Student: How does an antibody hold a largely helical surface where acidic, basic and hydrophobic side chains lie side by side? A charge that suits one spot could be repelled at the next.

The target is the bacterial addiction module toxin RelE: MTKVIYYITSSGDNPFDKFLDSLSEQQQRKILRILTNIKVYGLTTAIPHIKKLIGTPFWEIRILGQDNIRVFYAVLLKDSILVIHGFTKKSQKTPFREIKTAMDRLNDWLDK

The starting antibody Fv is: VH: EVQLVQSGAEVKKPGSSVKVSCKASGGTFRNYVTSWVRQAPGQGLEWMGGIIHIIGATNYAQKFQGRVTITADESTSTAYMELSSLRSEDTAVYYCARADKDFPLDLDSWGQGTLVTVSS VL: NFMLTQPHSVSESPGKTVTISCTRSSGNIGHNYVYWYQQRPGSAPTTVIYRNTERPSGVPDRFSGSIDSSSNSASLTISGLKTEDEADYYCQSGKLREFIIVFGGGTKLTVL

Predicted structure:
Amino acid sequence: MTKVIYYITSSGDNPFDKFLDSLSEQQQRKILRILTNIKVYGLTTAIPHIKKLIGTPFWEIRILGQDNIRVFYAVLLKDSILVIHGFTKKSQKTPFREIKTAMDRLNDWLDK
Amino acid sequence: EVQLVQSGAEVKKPGSSVKVSCKASGGTFRNYVTSWVRQAPGQGLEWMGGIIHIIGATNYAQKFQGRVTITADESTSTAYMELSSLRSEDTAVYYCARADKDFPLDLDSWGQGTLVTVSS
Amino acid sequence: NFMLTQPHSVSESPGKTVTISCTRSSGNIGHNYVYWYQQRPGSAPTTVIYRNTERPSGVPDRFSGSIDSSSNSASLTISGLKTEDEADYYCQSGKLREFIIVFGGGTKLTVL
């Protein structure tokens, strides 16, 4: 099994949960089904839904079509992933700000 | 149709523990989630916690955190709820309820309930 | 987490229509499914509405569920009331990622 860890701020907030709360339950279920399959069967089961972000430590879970949702995660040691940032993609290119947010959170997590 | 059969009624003393079983017939055990819900006399339904069978992940309502342990045994198709440090206010009917893992909040099958009476 | 508030009791005559409300204290009720259960004395609850508006097989179409985003509430409506509808009714919702279930306080329906 692959361990799925969520980034949590020093104040105890979970930014990914706040993102999920902004979505319909149908959208939440699409994301969480992919994460559950990663937990149970490992990362290879997510291949149709994931893309490596070249030049960054991140992978991207993609929910395409009308939802147009992205979830950034980093691969950690001991068969673990860190879910770090979710957003709705409004343009064809991933905004630099989303990558910067994820990098800032990863650095914060590594400092703790 | 899935049928959930719980263990029989129990009378317990304060400070002791109780372990209620919930045996399922039918279906593939690892495809389900079990929740435990209690109801004190004349009171409403109160979720205690649950377990996602395939990964063994549990979550508990904050009120019961530290006193409740929920487990599942695939080999016997049985889920368990153990409540420790019993008090008189823990007197209640305890239900197991089951959901498909794809809809873990859909409590679509319920056991018959187990009365636990806590008295000196 | 959030609370679900129901009226303590409602009553109505046979053949009439009753509506039982379920108000969510925080967050958006439309972003998490709402369920409705009927419970008679000495019996386990049974589902009458799932996922906001759906009826299980065997539940009469005079039972219906709805969501009102403006009041942040859900409603169970029972038309053509029958004496056999006299029971306690509970709404339920929750949080999907965290695996949290929340029940309303319950409503006693009396059919006079």
């Amino acid at each position: 099994m692959t361990k799925v860890i969520y980034y949590i701020t020093s104040s105890g907030d979970n930014p990914f949960d706040k993102f999920l709360d902004s979505l319909s339950e149908q959208q939440q279920r699409k994301i969480l089904r992919i994460l559950t399959n990663i937990k149970v069967y490992g990362l290879t089961t997510a291949i149709p839904h994931i893309k490596k972000l070249i030049g960054t430590p991140f992978w991207e879970i993609r929910i395409l079509g009308q939802d147009n949702i992205r979830v950034f995660y980093a691969v950690l040691l001991k068969d673990s992933i860190l879910v770090i940032h979710g957003f709705t993609k409004k343009s064809q290119k991933t905004p630099f700000r989303e990558i910067k947010t994820a990098m800032d959170r990863l650095n914060d997590w590594l400092d703790k | 149709e899935v049928q959930l059969v719980q263990s029989g009624a129990e009378v317990k003393k304060p400070g002791s523990s109780v372990k209620v079983s919930c045996k399922a017939s039918g279906g593939t055990f690892r495809n389900y989630v079990t929740s435990w819900v209690r109801q004190a006399p004349g009171q409403g339904l109160e979720w205690m916690g649950g377990i996602i069978h395939i990964i063994g992940a549990t979550n508990y309502a904050q009120k019961f955190q530290g006193r409740v342990t929920i487990t599942a045994d695939e080999s016997t198709s049985t889920a368990y709820m153990e409540l420790s440090s019993l008090r008189s206010e823990d007197t209640a009917v305890y239900y197991c309820a089951r959901a498909d893992k794809d809809f873990p909040l859909d409590l679509d099958s319920w056991g018959q309930g187990t009365l636990v009476t806590v008295s000196s | 987490n959030f609370m679900l508030t129901q009226p303590h009791s409602v009553s109505e005559s046979p053949g009439k229509t009753v509506t039982i409300s379920c108000t969510r204290s925080s967050g958006n009720i439309g972003h998490n499914y709402v369920y409705w259960y009927q419970q008679r004395p000495g019996s386990a609850p049974t589902t009458v509405i799932y996922r906001n508006t759906e009826r299980p097989s065997g539940v009469p179409d005079r039972f219906s569920g709805s969501i009102d985003s403006s009041s942040n509430s859900a409603s169970l409506t029972i038309s053509g009331l029958k004496t056999e509808d006299e029971a306690d009714y509970y709404c339920q919702s929750g949080k999907l990622r965290e695996f949290i279930i929340v029940f309303g306080g319950g409503t006693k329906l009396t059919v006079l």

Tutor: It has to match the chemistry locally. All structures and binding outcomes here come from computer models, not measurements. H: and L: mark the antibody's heavy and light chains, each numbered sequentially, and residues without a prefix are RelE's.

At the start, CDR-L1 lies along the stretch from Asp21 to Gln28, while CDR-L3 reaches from Asp17 to Leu32. CDR-H3 meets Arg29 and Arg33, and CDR-H2 rests against Met1 and Val40.

Student: Where does L:p.Asn32Asp stand relative to the starting design?

Tutor: Far behind in predicted binding. L:Asn32, in CDR-L1, only grazes Glu25 and Gln28, and with aspartate the complex has no reliable modelled arrangement. The shape hardly changes, so the likely trouble is a negative charge beside Glu25.

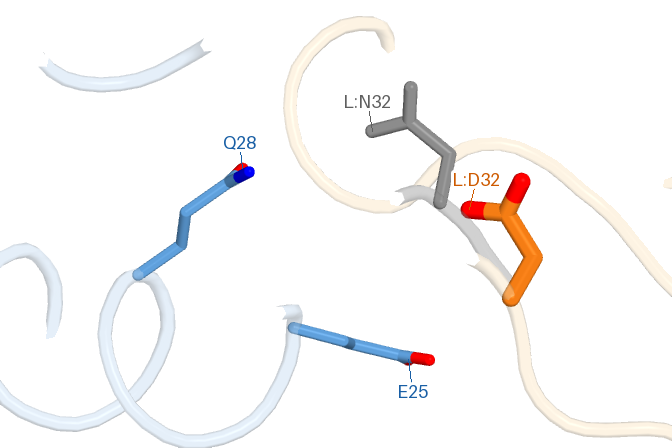
L:p.Asn32Asp near Glu25 and Gln28, with the old side chain in gray, the new one in orange and target residues in blue. These views use one predicted model apiece and draw its polar contacts as dashes; a bond that most other predictions lack is treated as absent in the text.

Student: Should L:p.Glu98Pro go into the affinity-maturation round?

Tutor: Yes; it is predicted to boost binding and is carried forward. In CDR-L3, L:Glu98 holds its negative charge close to Asp17, whereas proline packs against that residue. Elsewhere, L:Asn32 gains hydrogen bonds to Glu25 and Gln28, and L:Arg97 loses its packing against Asp17. Relief of repulsion is a plausible cause, and proline may also steady the loop.

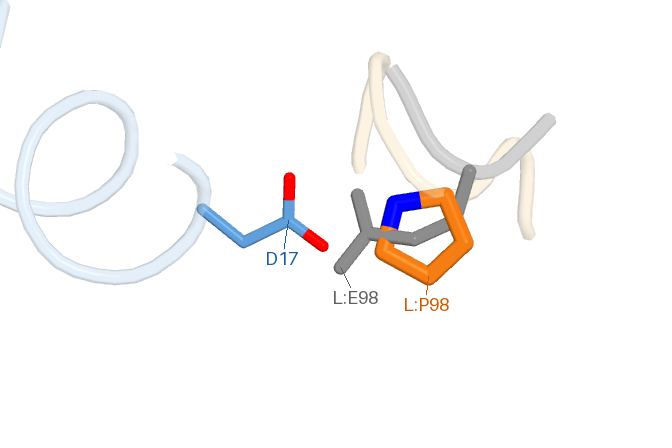
L:p.Glu98Pro beside the target's Asp17.

Student: Would L:p.Tyr33Phe hurt the binder's grip?

Tutor: Yes, it is expected to bind more weakly than the best design so far. Either ring at this CDR-L1 position lies against Glu25, and the backbone hydrogen bond to that residue survives, so these contacts don't explain the loss. Tyrosine's hydroxyl seems to matter, although its hydrogen bond to Gln26 in the starting model is not a steady feature.

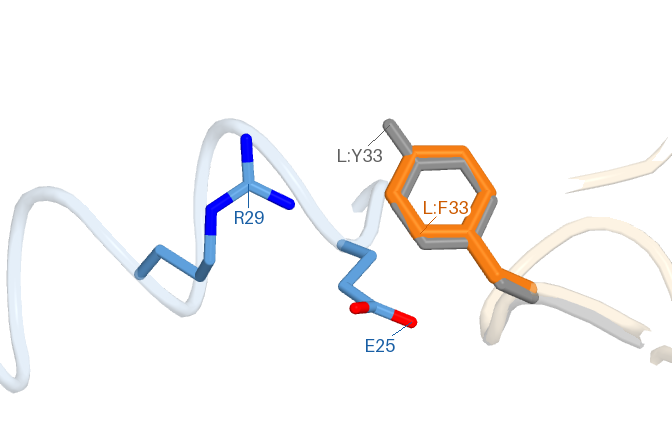
L:p.Tyr33Phe with the target's Glu25 and Arg29.

Student: How does H:p.Arg30Asn compare with the best design so far?

Tutor: About level in the predictions, so arginine stays. H:Arg30, in CDR-H1, hydrogen-bonds to Tyr41, while asparagine makes no lasting contact with RelE. That bond apparently contributes little, as is common when water can satisfy the same groups.

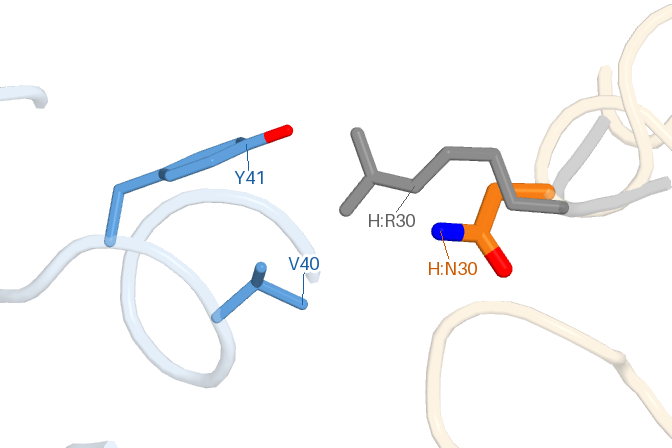
H:p.Arg30Asn with the target's Val40 and Tyr41.

Student: Does H:p.Thr58Ile belong in the maturation round?

Tutor: Yes; computed binding improves, and it joins L:Pro98 in the best design so far. Neither residue at this CDR-H2 position keeps contact with RelE, and nearby H:Ile54 stops packing against Val40. The contacts leave the gain unexplained; an effect on loop shape is only a guess.

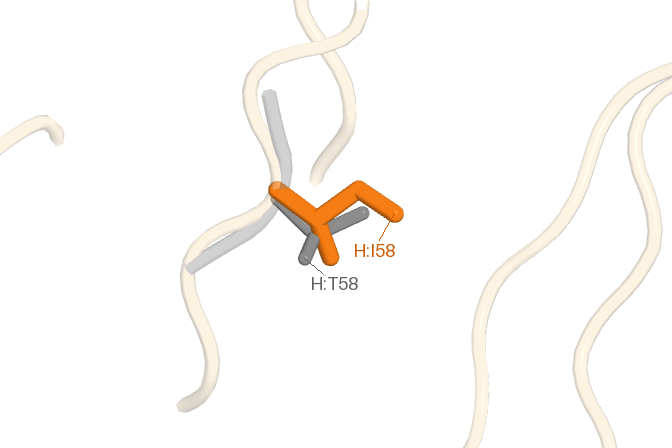
H:p.Thr58Ile, with no target residue close enough to be drawn.

Student: Would H:p.Ile55Arg loosen the hold on RelE?

Tutor: Yes, predicted binding weakens greatly. H:Ile55, in CDR-H2, now rests against Lys39, and with arginine no dependable pose emerges. Isoleucine can lie along the hydrocarbon part of a lysine, whereas arginine probably brings too much length and a like charge.

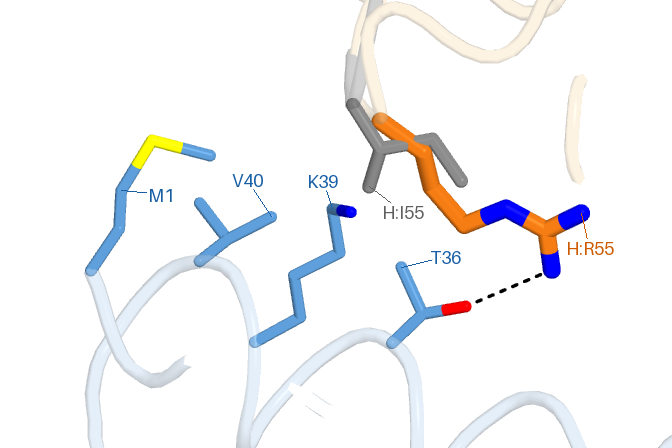
H:p.Ile55Arg with the target's Met1, Thr36, Lys39 and Val40.

Student: Where does H:p.Arg30Lys rank?

Tutor: Roughly level with the best design so far in modelled binding, and it is not kept. In this background H:Arg30 has no persistent contact with RelE, and neither does lysine. Together with the asparagine design, this suggests a tolerant position at the edge of the site.

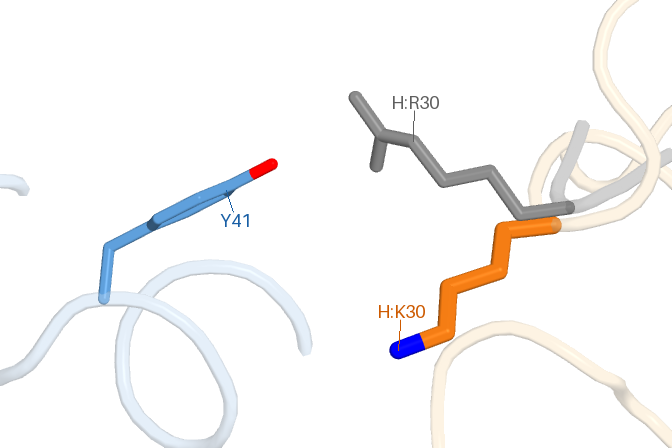
H:p.Arg30Lys with the target's Tyr41.

Student: Should L:p.Tyr33Arg be taken forward?

Tutor: No; it is predicted to undermine binding badly. Arginine keeps the backbone hydrogen bond and packing with Glu25, but gains no salt bridge. Meanwhile L:Asn32 loses its hydrogen bonds to Glu25 and Gln28, and the backbone of H:Asp102 loses its bond to Arg29. Tyrosine may help position neighbouring loops in a way that a flexible, charged side chain cannot.

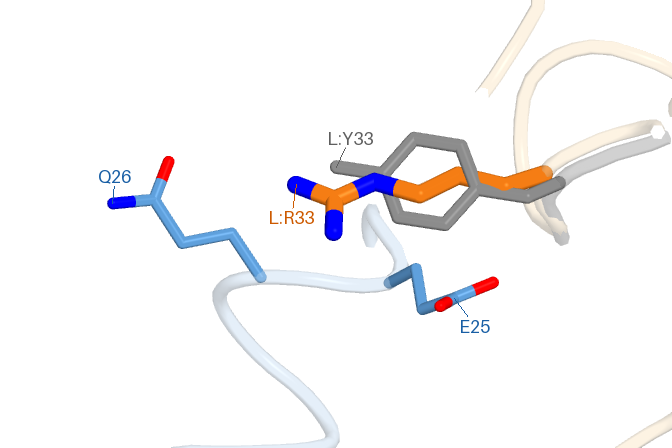
L:p.Tyr33Arg with the target's Glu25 and Gln26.

Student: Would the grip suffer with L:p.Asn32Gly?

Tutor: Yes, the computed loss is large. The asparagine hydrogen-bonds to Glu25 and Gln28, while glycine merely brushes Glu25. Next door, L:His31 also loses its backbone hydrogen bond to Gln28. Removing the amide probably costs both direct bonding and some of the order in CDR-L1.

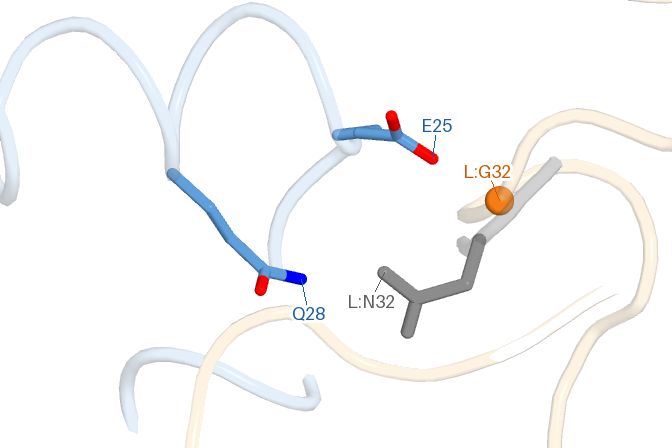
L:p.Asn32Gly with the target's Glu25 and Gln28.

Student: Where does H:p.Phe103Trp stand against the best design so far?

Tutor: Behind it in predicted binding. Both aromatic side chains at this CDR-H3 position lie against Arg29, and with tryptophan H:Ile54 regains its contact with Val40. Nothing there accounts for the decline. Aromatic faces generally suit arginine, but the larger ring may fit this space less comfortably.

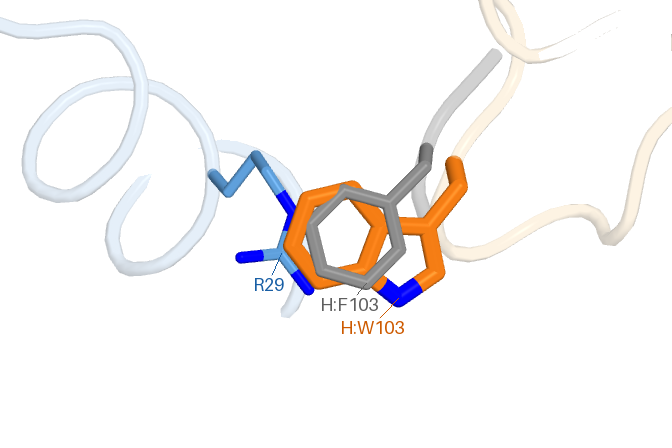
H:p.Phe103Trp beside the target's Arg29.

Student: Should the maturation round include H:p.Leu105Tyr?

Tutor: No; expected binding falls sharply. H:Leu105, in CDR-H3, makes only glancing contact with Glu25, yet the tyrosine design cannot be placed on RelE with confidence. Perhaps there is no room for a bigger, stiffer side chain, even where target contact is so light.

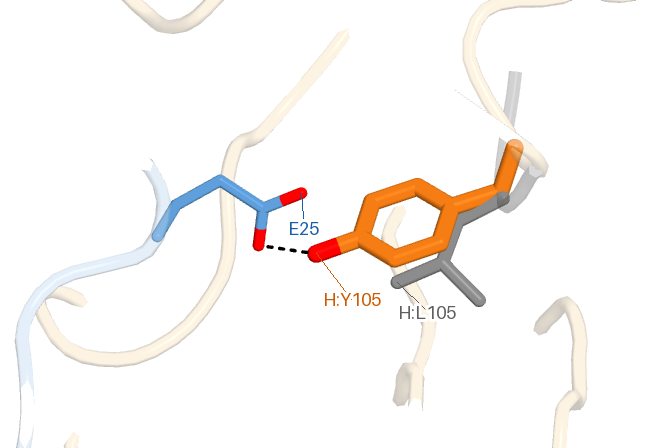
H:p.Leu105Tyr with the target's Glu25.

Student: Would L:p.Tyr33Lys hurt binding?

Tutor: Yes, severely, according to the prediction. Lysine preserves the local contacts with Glu25, but the hydrogen bond from L:Asn32 to Gln28 disappears, as does that between the H:Asp102 backbone and Arg29. Since phenylalanine costs less than lysine or arginine, I infer that the ring matters here and the hydroxyl adds something further.

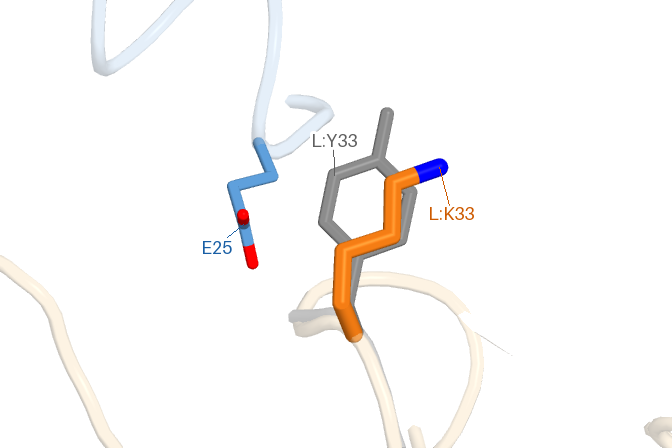
L:p.Tyr33Lys beside the target's Glu25.

Student: How does L:p.Arg97Ser place relative to the best design so far?

Tutor: Ahead in predicted binding, so it is kept alongside L:Pro98 and H:Ile58. L:Arg97, in CDR-L3, lies against Tyr6, Asp17, Leu20 and Leu32 and forms a salt bridge with Asp17. Serine hydrogen-bonds to Asp17 and still touches Leu32. The smaller footprint doesn't itself explain a gain. Possibly, immobilising arginine and stripping its water beside hydrophobic residues costs more than the salt bridge repays.

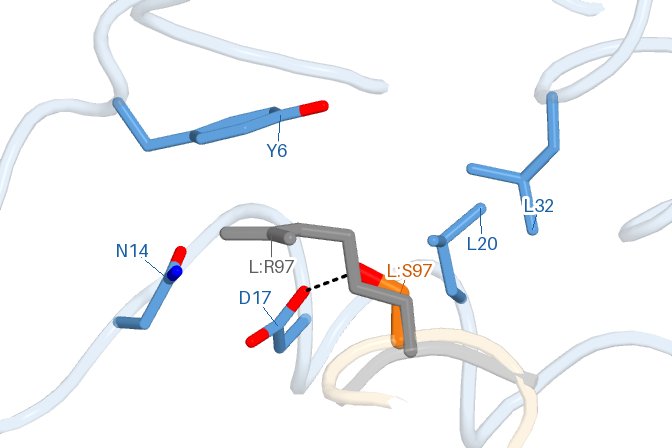
L:p.Arg97Ser with the target's Tyr6, Asn14, Asp17, Leu20 and Leu32.

Student: Is H:p.Asp106Val a replacement to take into maturation?

Tutor: No; modelled binding is far weaker. Neither aspartate nor valine at this CDR-H3 position has a stable contact with RelE, so the interface offers no explanation. The aspartate may support the loop's conformation from within the antibody.

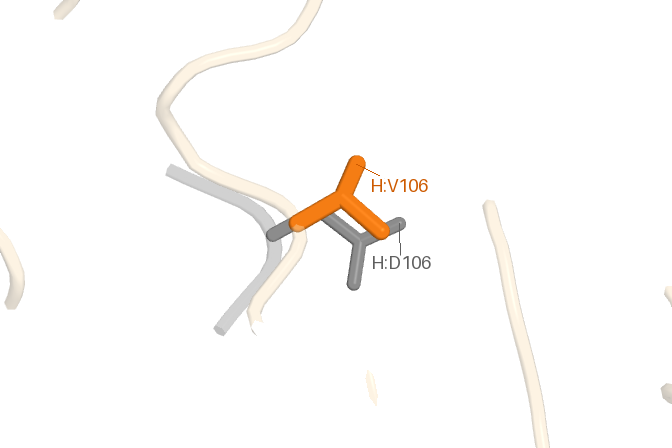
H:p.Asp106Val, with no target residue near enough to be shown.

Student: Would L:p.Asn32His weaken the hold on the target?

Tutor: Yes, it is predicted to. Histidine hydrogen-bonds to Asp21, giving up asparagine's bonds to Glu25 and Gln28. That alternative may be why it costs less than glycine or aspartate. The position appears to prefer a compact, neutral amide that can both donate and accept hydrogen bonds.

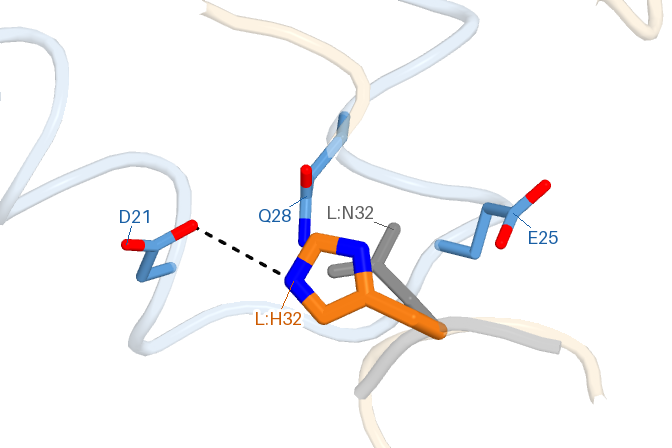
L:p.Asn32His with the target's Asp21, Glu25 and Gln28.

Student: Where does L:p.His31Asn come out?

Tutor: About even with the best design so far in computed binding, and histidine stays. In CDR-L1, L:His31 hydrogen-bonds to the backbone of Asp21 and rests against Ser22 and Leu23. Asparagine bonds to the backbone of Leu23 instead. Both use their own backbone to bond with Gln28 and the backbone of Glu25, which may be why the exchange is tolerated.

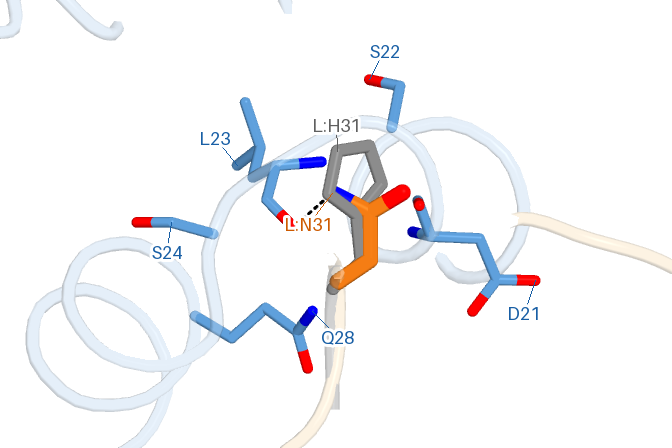
L:p.His31Asn with the target's Asp21, Ser22, Leu23, Ser24 and Gln28.

Student: Should L:p.Leu96Lys go into affinity maturation?

Tutor: No; it brings a large predicted loss of binding. L:Leu96, in CDR-L3, nestles against Glu25 and Leu32, and the lysine design yields no trustworthy binding arrangement. Although Glu25 offers an opposite charge, this spot probably needs hydrophobic packing, and partly burying an ammonium group beside Leu32 would be costly.

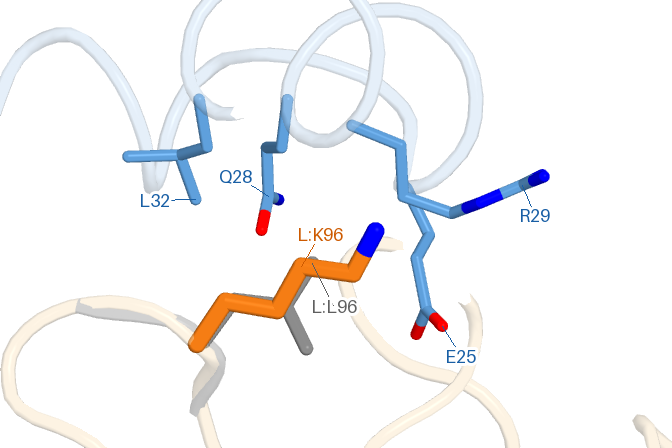
L:p.Leu96Lys laid onto the earlier design's pose, with the target's Glu25, Gln28, Arg29 and Leu32.

Student: Which design ranks highest overall?

Tutor: The one carrying H:p.Thr58Ile/L:p.Arg97Ser/L:p.Glu98Pro. It is predicted to bind far better than the start, and its interface is modelled with confidence.

Its sequence is: VH: EVQLVQSGAEVKKPGSSVKVSCKASGGTFRNYVTSWVRQAPGQGLEWMGGIIHIIGAINYAQKFQGRVTITADESTSTAYMELSSLRSEDTAVYYCARADKDFPLDLDSWGQGTLVTVSS VL: NFMLTQPHSVSESPGKTVTISCTRSSGNIGHNYVYWYQQRPGSAPTTVIYRNTERPSGVPDRFSGSIDSSSNSASLTISGLKTEDEADYYCQSGKLSPFIIVFGGGTKLTVL

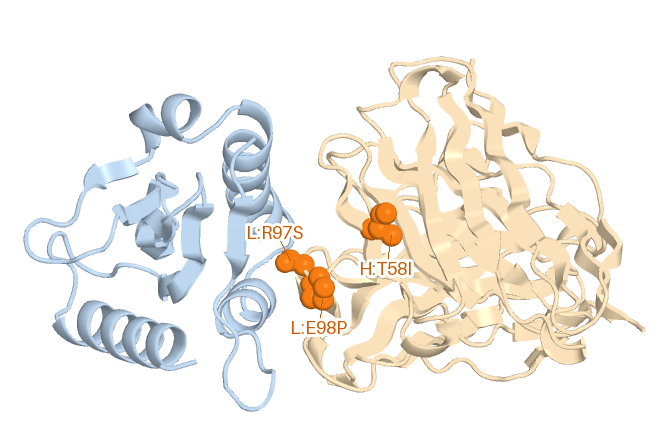
The whole final complex, with RelE in pale blue, the antibody in pale orange and the side chains that differ from the start as orange spheres.

Student: So what does this target want from a binder?

Tutor: Around Glu25 and Gln28, the predictions favor neutral hydrogen bonding from CDR-L1: the backbone of L:His31, for which asparagine also serves, the amide of L:Asn32, and tyrosine at L:33. In CDR-L3 they favor hydrophobic L:Leu96 against Leu32, with small, polar L:Ser97 and uncharged L:Pro98 beside Asp17.

On the heavy chain, they prefer phenylalanine at H:103 against Arg29 and aliphatic H:Ile55 against Lys39. The modelled salt bridges from L:Lys95 to Asp21 and from H:Asp102 to Arg33 persist, though no replacement tests them. H:Ile58, H:Leu105 and H:Asp106 are preferred despite little or no target contact, while H:30 accepts asparagine or lysine.

The predictions argue against acidic side chains at L:32 and L:98, glycine at L:32, and extra bulk at H:103 or H:105. They also disfavor positive charges in place of the packing residues at L:33, L:96 and H:55. Even beside an acidic residue such as Glu25, a well-fitted neutral side chain fares better here than an opposite charge.